Client: The target is the NIF system FeS cluster assembly NifU N-terminal domain-containing protein from Bacteria candidate phyla.

Target sequence: MNNTLYQEELLEHFKYPRNKKAIANPSFESNLDNPSCGDKVQIQGIITNNVITDLGFSGSGCVISQAAASMLTNHCIGKTVDEVMNLTKDDIFALVGIKLGPTRTKCALLSLQVLQEGLAQQRIKKNT

Starting nanobody, numbered sequentially: DVQLVESGGGVVQPGGSLRLSCVASGYTSDLYGTGWYRQAPGKEREKVAHIYDLGFTSYADSAKGRFTISRDESKNTVYLQMNSLRPEDTAAYYCRAVSQKRAVEYWGQGTLVTVSS

The two are predicted to dock like this:
Amino acid sequence: MNNTLYQEELLEHFKYPRNKKAIANPSFESNLDNPSCGDKVQIQGIITNNVITDLGFSGSGCVISQAAASMLTNHCIGKTVDEVMNLTKDDIFALVGIKLGPTRTKCALLSLQVLQEGLAQQRIKKNT
Amino acid sequence: DVQLVESGGGVVQPGGSLRLSCVASGYTSDLYGTGWYRQAPGKEREKVAHIYDLGFTSYADSAKGRFTISRDESKNTVYLQMNSLRPEDTAAYYCRAVSQKRAVEYWGQGTLVTVSS
Repeated sequence: MNNTLYQEELLEHFKYPRNKKAIANPSFESNLDNPSCGDKVQIQGIITNNVITDLGFSGSGCVISQAAASMLTNHCIGKTVDEVMNLTKDDIFALVGIKLGPTRTKCALLSLQVLQEGLAQQRIKKNT
Repeated sequence: DVQLVESGGGVVQPGGSLRLSCVASGYTSDLYGTGWYRQAPGKEREKVAHIYDLGFTSYADSAKGRFTISRDESKNTVYLQMNSLRPEDTAAYYCRAVSQKRAVEYWGQGTLVTVSS
């Protein structure tokens, strides 16, 4: 597969991010940093009837971490909480579309970890 | 159900080291992450460190640079390596895990760490 075409898609998501915004009165909020890359990602979202109806992300970092957050949030709006909790590393690698080394793999996965942690915490609050 | 058992606590002098272990048993396949908390006498329980299922870690400011959390998946064990211990690290240390499928949290019984001369 041609890495140049996927790098163009990554840069497009970096330059024109989907869902890089704040969410008013979010159902959940979560953030993490990745000390290896200096990346930081925060995700907020709105959940209605077990469906994610809106997502917003913010943060700083490398092209891959920011592009992955844009791709992930765009992919997950409209999905159920369970569908998103079932996402795997391979699903993120498919969204990103290029092969990554160990350090860059963590950049791509940071937003998935942030999103899934926020959803897990929100589920605990609802069951209490 | 999930059971968490902490071990590795004890008495050490300032500047010493300890490694705490948290062994998980039962229906552990859906545990989302594991963390360490501590509670000193007369104080509220506070987060020390957490390791997430994708391998990311986070630390309280009081732990950064001195403590390291790690996981051995083959043993269902999470470790807290504590170096450069200080008297203010004296506390009961608790392991916490979260089941995302059941949307519940689990706590261990705690292991006591005492740092004194």

Consultant: All structures and binding effects here are model predictions, untested by experiment.

Client: What does Y32K/L54R do? The binder's Tyr32, in CDR1, touches target Met85, Gln116 and Ala120 and hydrogen-bonds to Gln113 and Glu117. Its Leu54, in CDR2, meets Lys89, Leu112 and Gln113.

Consultant: The variant ranks far worse, with no reliable binding pose. Arginine may be repelled by the target's Lys89, but either mutation could be responsible.

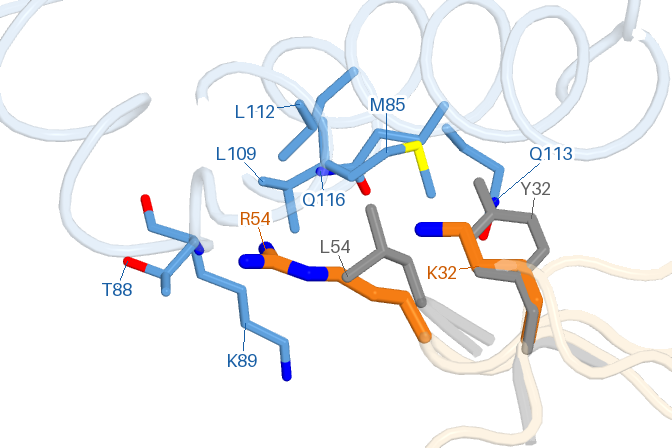
Y32K/L54R overlaid on the earlier pose near target Lys89 and Gln113, with old side chains gray, new ones orange and target residues blue. Here and below, any dashes link polar atoms that lie close in one sampled model; the discussion ignores those that don't recur across predictions.

Client: And Y32H/L54F, at the same positions?

Consultant: It ranks better and becomes the template. His32 makes no lasting contact, while Phe54 rests against target Lys89 and Leu109, and the binder's Arg96 gains a hydrogen bond to Gln121. The ring plausibly suits those aliphatic chains, though its contribution isn't isolated.

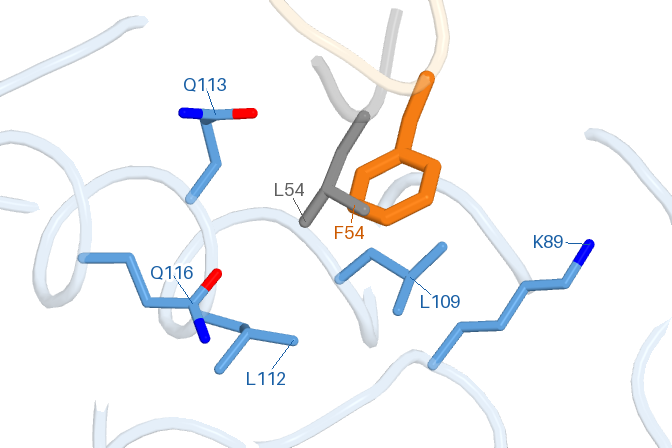
L54F beside target Lys89, Leu109 and Leu112.

Client: The binder's Phe56, in CDR2, contacts target Asn34, Lys106, Leu109, Leu110 and Gln113. What about F56W?

Consultant: The predicted effect is strongly negative, and the model cannot place the binder with certainty. The larger indole may fit poorly in a site that accommodates phenylalanine.

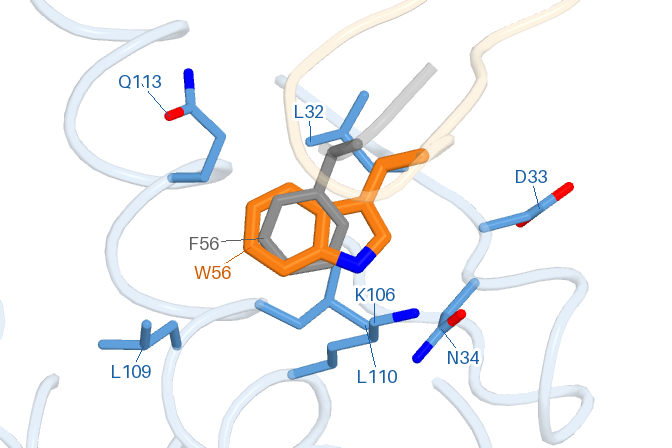
F56W among target Asn34, Lys106, Leu109 and Leu110.

Client: How does F54I/Q100D fare? Phe54 lies against target Lys89 and Leu109, and Gln100, in CDR3, against Met85.

Consultant: It is far inferior by the score and lacks a dependable pose. Branched isoleucine may fit badly, or aspartate may be costly beside methionine; the two can't be separated.

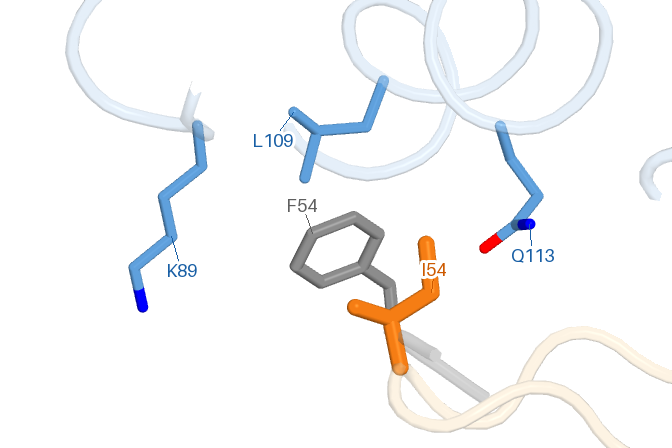
F54I overlaid on the earlier pose near target Lys89 and Leu109.

Client: Ala103, in CDR3, touches target Arg123. What happens with A103F?

Consultant: This is computed to be favorable and is carried forward. Phe103 reaches Met85 and Ala120 as well as Arg123, probably covering nonpolar helix surface that alanine leaves exposed. The binder's Tyr52 also gains a hydrogen bond to Glu117, although its Val98 leaves Ile124.

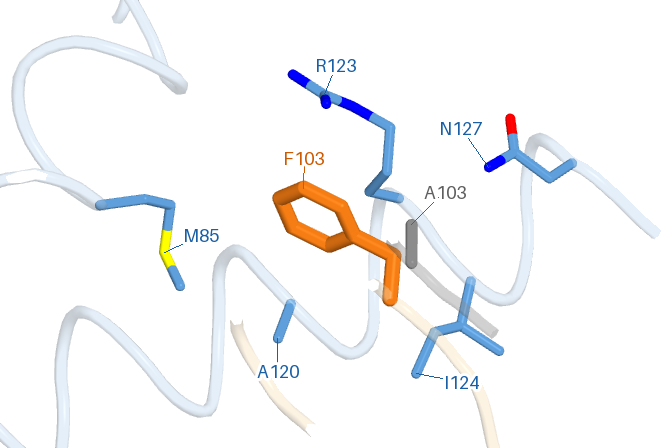
A103F beside target Met85, Ala120 and Arg123.

Client: What about D53S/F56H in CDR2? Asp53 only grazes target Gln113, while Phe56 keeps its neighbors and now also meets the target's Leu32.

Consultant: It ranks much worse, with no trustworthy pose. I suspect the smaller, more polar histidine serves those leucines poorly, but the serine may contribute.

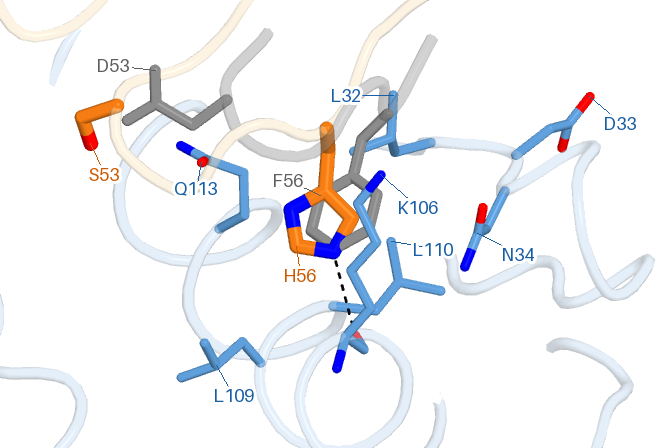
D53S/F56H near target Leu32, Leu109, Leu110 and Gln113.

Client: Thr57, in CDR2, forms a backbone-to-backbone hydrogen bond with the target's Asp33. Does T57Y matter?

Consultant: The predicted effect is about neutral, so the template stays. Tyr57 keeps that bond, which needs no particular side chain, and leans on target Asp33 and Pro35. These added contacts apparently bring little.

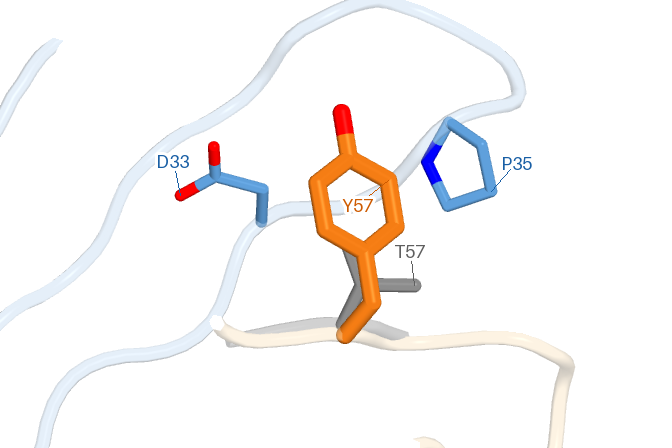
T57Y beside target Asp33 and Pro35.

Client: And G33Y/D53N? The binder's Gly33, in CDR1, has no consistent partner, and Asp53 just brushes target Gln113.

Consultant: The pair is inferior by the score. Tyr33 reaches target Glu117 and Asn53 forms a backbone hydrogen bond with Gln113, but the binder loses the bonds made by Tyr52 and Thr57. Those losses may outweigh the gains, and neither mutation can be singled out.

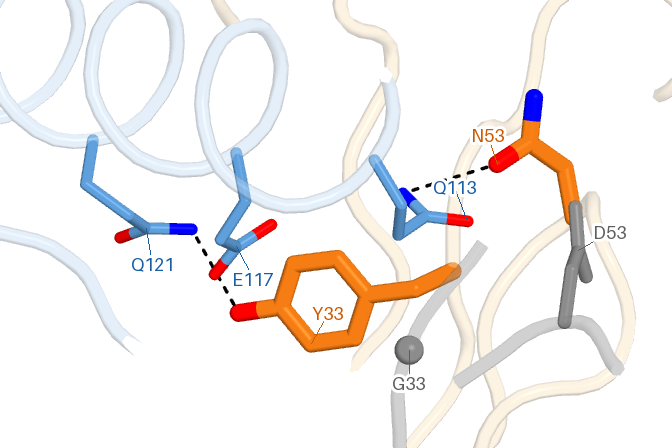
G33Y/D53N near target Gln113, Glu117 and Gln121.

Client: What does F103E do, given that Phe103 covers target Met85, Ala120 and Arg123?

Consultant: It is computed to be highly unfavorable. Glu103 scarcely reaches Arg123, and a new salt bridge from the binder's Arg102 to Glu117 doesn't compensate. Despite the nearby arginine, this site seems to prefer nonpolar coverage to an opposite charge.

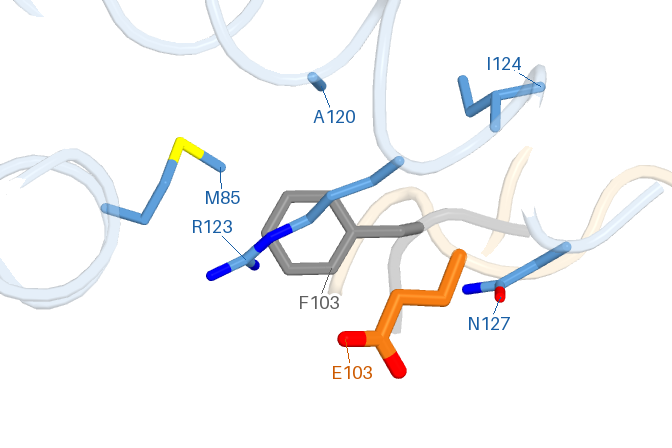
F103E near target Met85, Ala120 and Arg123.

Client: How about F56W with Phe103 in place? Phe56 sits among target Leu32, Asn34, Lys106, Leu109, Leu110 and Gln113.

Consultant: It ranks worse than the template. Trp56 keeps the same neighbors, but the pose shifts: the binder's Phe103 loses Arg123, and its Tyr37 and Arg45 meet Ile124 in place of Glu105. The bigger ring may fit only by displacing the nanobody.

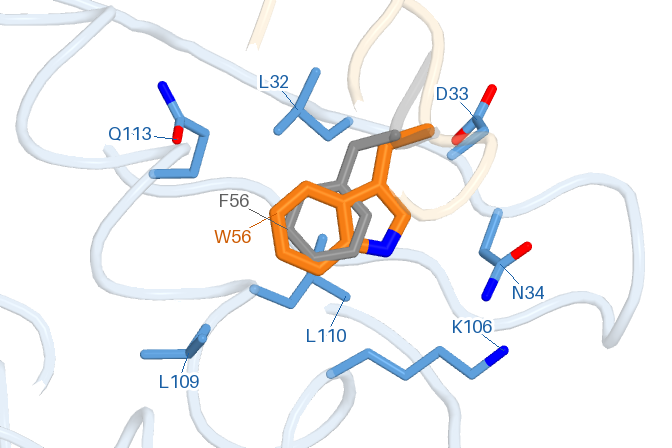
F56W among target Leu32, Lys106, Leu109 and Leu110.

Client: What of F54N/E105K? Phe54 now contacts target Lys106 and Leu109, and Glu105, in CDR3, contacts Ile124.

Consultant: The predicted effect is very negative, with no convincing pose. Asparagine gives up a nonpolar ring and lysine reverses a charge, so either could be the cause.

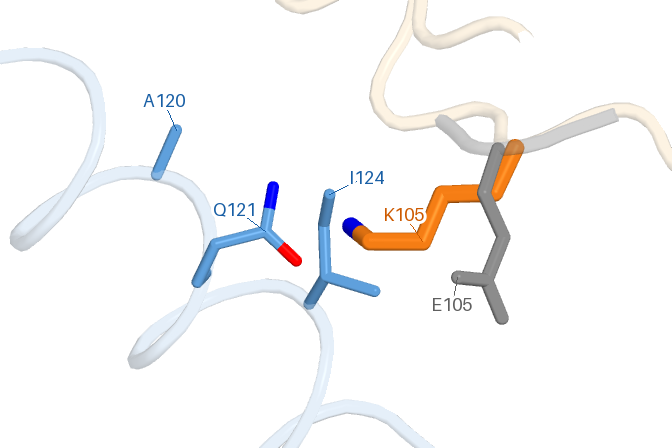
E105K overlaid on the earlier pose near target Ala120, Gln121 and Ile124.

Client: And H32L/G33Y? The binder's His32 only skims target Gln113, and its Gly33 still has no regular contact.

Consultant: This variant is superior by the score and becomes the template. Leu32 rests on target Gln116, while Tyr33 lies against Glu117 and hydrogen-bonds to Gln121. Phe54 gains Lys89, Leu112 and a backbone bond to Gln113. CDR1 probably sits more snugly on the helix, but since G33Y also appeared in an inferior variant, the credit belongs to the pair.

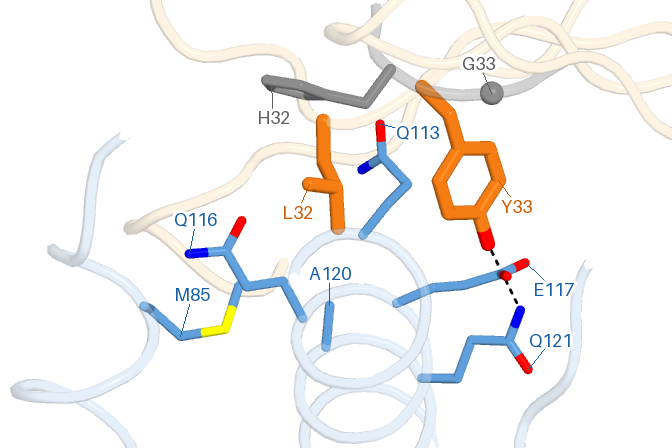
H32L/G33Y beside target Gln116, Glu117 and Gln121.

Client: What does L32I/Y33R do to those contacts with target Gln116, Glu117 and Gln121?

Consultant: It ranks far worse, and the pose is uncertain. Arginine could in principle pair with Glu117, but losing the tyrosine ring, changing the branching at position 32, or both may spoil the fit.

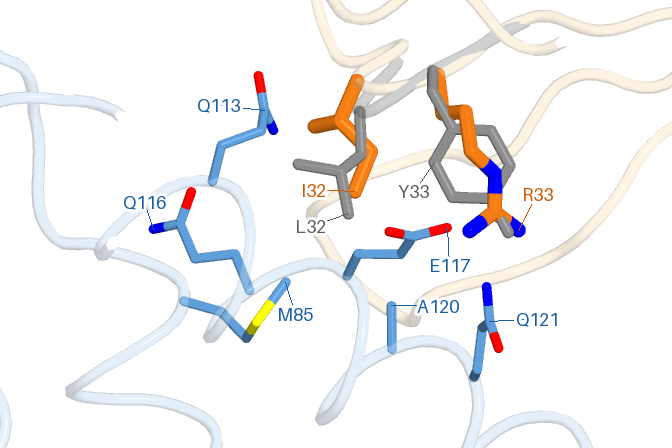
L32I/Y33R overlaid on the earlier pose near target Gln116, Glu117 and Gln121.

Client: What about L32K alone, replacing the leucine against target Gln116?

Consultant: The change is computed to be strongly unfavorable. Lys32 finds no stable partner, Tyr52 loses its bond to Glu117, and Phe54 loses Leu112 and its bond to Gln113. A flexible, charged side chain here seems to unsettle neighboring CDR2.

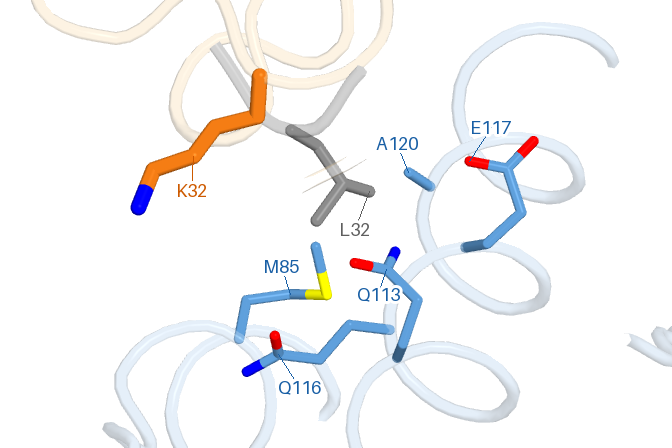
L32K near target Met85, Gln113 and Gln116.

Client: And L32Y, putting the starting residue back in place of that leucine?

Consultant: It is much inferior by the score, with no credible pose. Tyrosine made extensive contacts in the starting design, so context evidently matters. Perhaps Tyr33 and the other added rings leave it too little room.

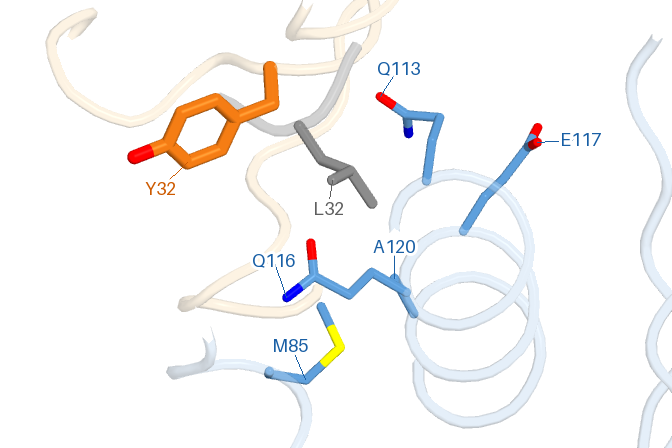
L32Y near target Met85, Gln116 and Ala120.

Client: How does Y52R/Q100G fare? Tyr52, in CDR2, touches target Leu32 and Gln113 and hydrogen-bonds to Glu117. Gln100 hydrogen-bonds to Gln116 and the backbone of Met85.

Consultant: The predicted effect is negative. Arg52 keeps those neighbors and forms a salt bridge with Glu117, but Gly100 retains only faint contact with Met85 and Ala120, and Phe54 loses Leu112. Glutamine's lost bonds may outweigh the salt bridge, though neither mutation is isolated.

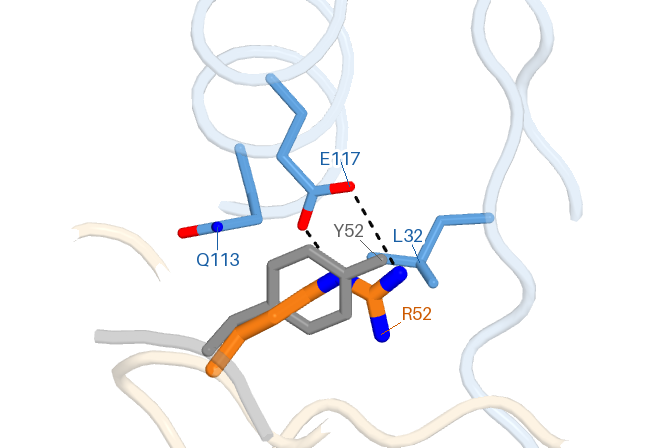
Y52R beside target Leu32, Gln113 and Glu117.

Client: Which design is best overall?

Consultant: The template carrying Y32L/G33Y/L54F/A103F. It ranks far better than the start, and its interface is predicted with confidence.

Final sequence: DVQLVESGGGVVQPGGSLRLSCVASGYTSDLLYTGWYRQAPGKEREKVAHIYDFGFTSYADSAKGRFTISRDESKNTVYLQMNSLRPEDTAAYYCRAVSQKRFVEYWGQGTLVTVSS

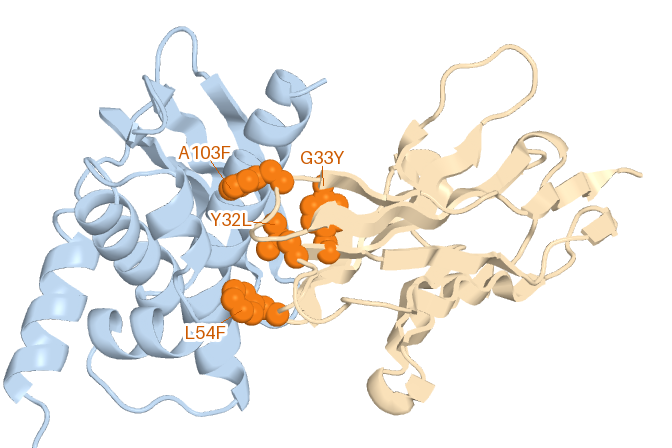
The whole final complex, with the target pale blue, the binder pale orange and side chains that differ from the start as orange spheres.

Client: So what does this target want from a binder?

Consultant: The predictions favor aromatic coverage of a mostly helical face. The binder's Phe54 covers target Lys89, Leu109 and Leu112; Phe56 sits by Lys106, Leu109 and Leu110; and Phe103 spans Val81, Met85, Ala120 and Arg123. In CDR1, they favor leucine at binder position 32, against Gln116, together with tyrosine at 33.

Hydrogen bonds complete the modelled interface: binder Tyr33 to Gln121, Tyr52 to Glu117, and Gln100 to Gln116 and the Met85 backbone. The binder's Val98 and Glu105 rest on Ile124.

They disfavor tryptophan at binder position 56, glutamate at 103, and lysine or tyrosine at 32 alongside Tyr33. Polar replacements at 54 and 56 also look risky, though they appear only in paired mutations. An added salt bridge or contact is no guarantee of better predicted binding, especially when existing contacts are lost.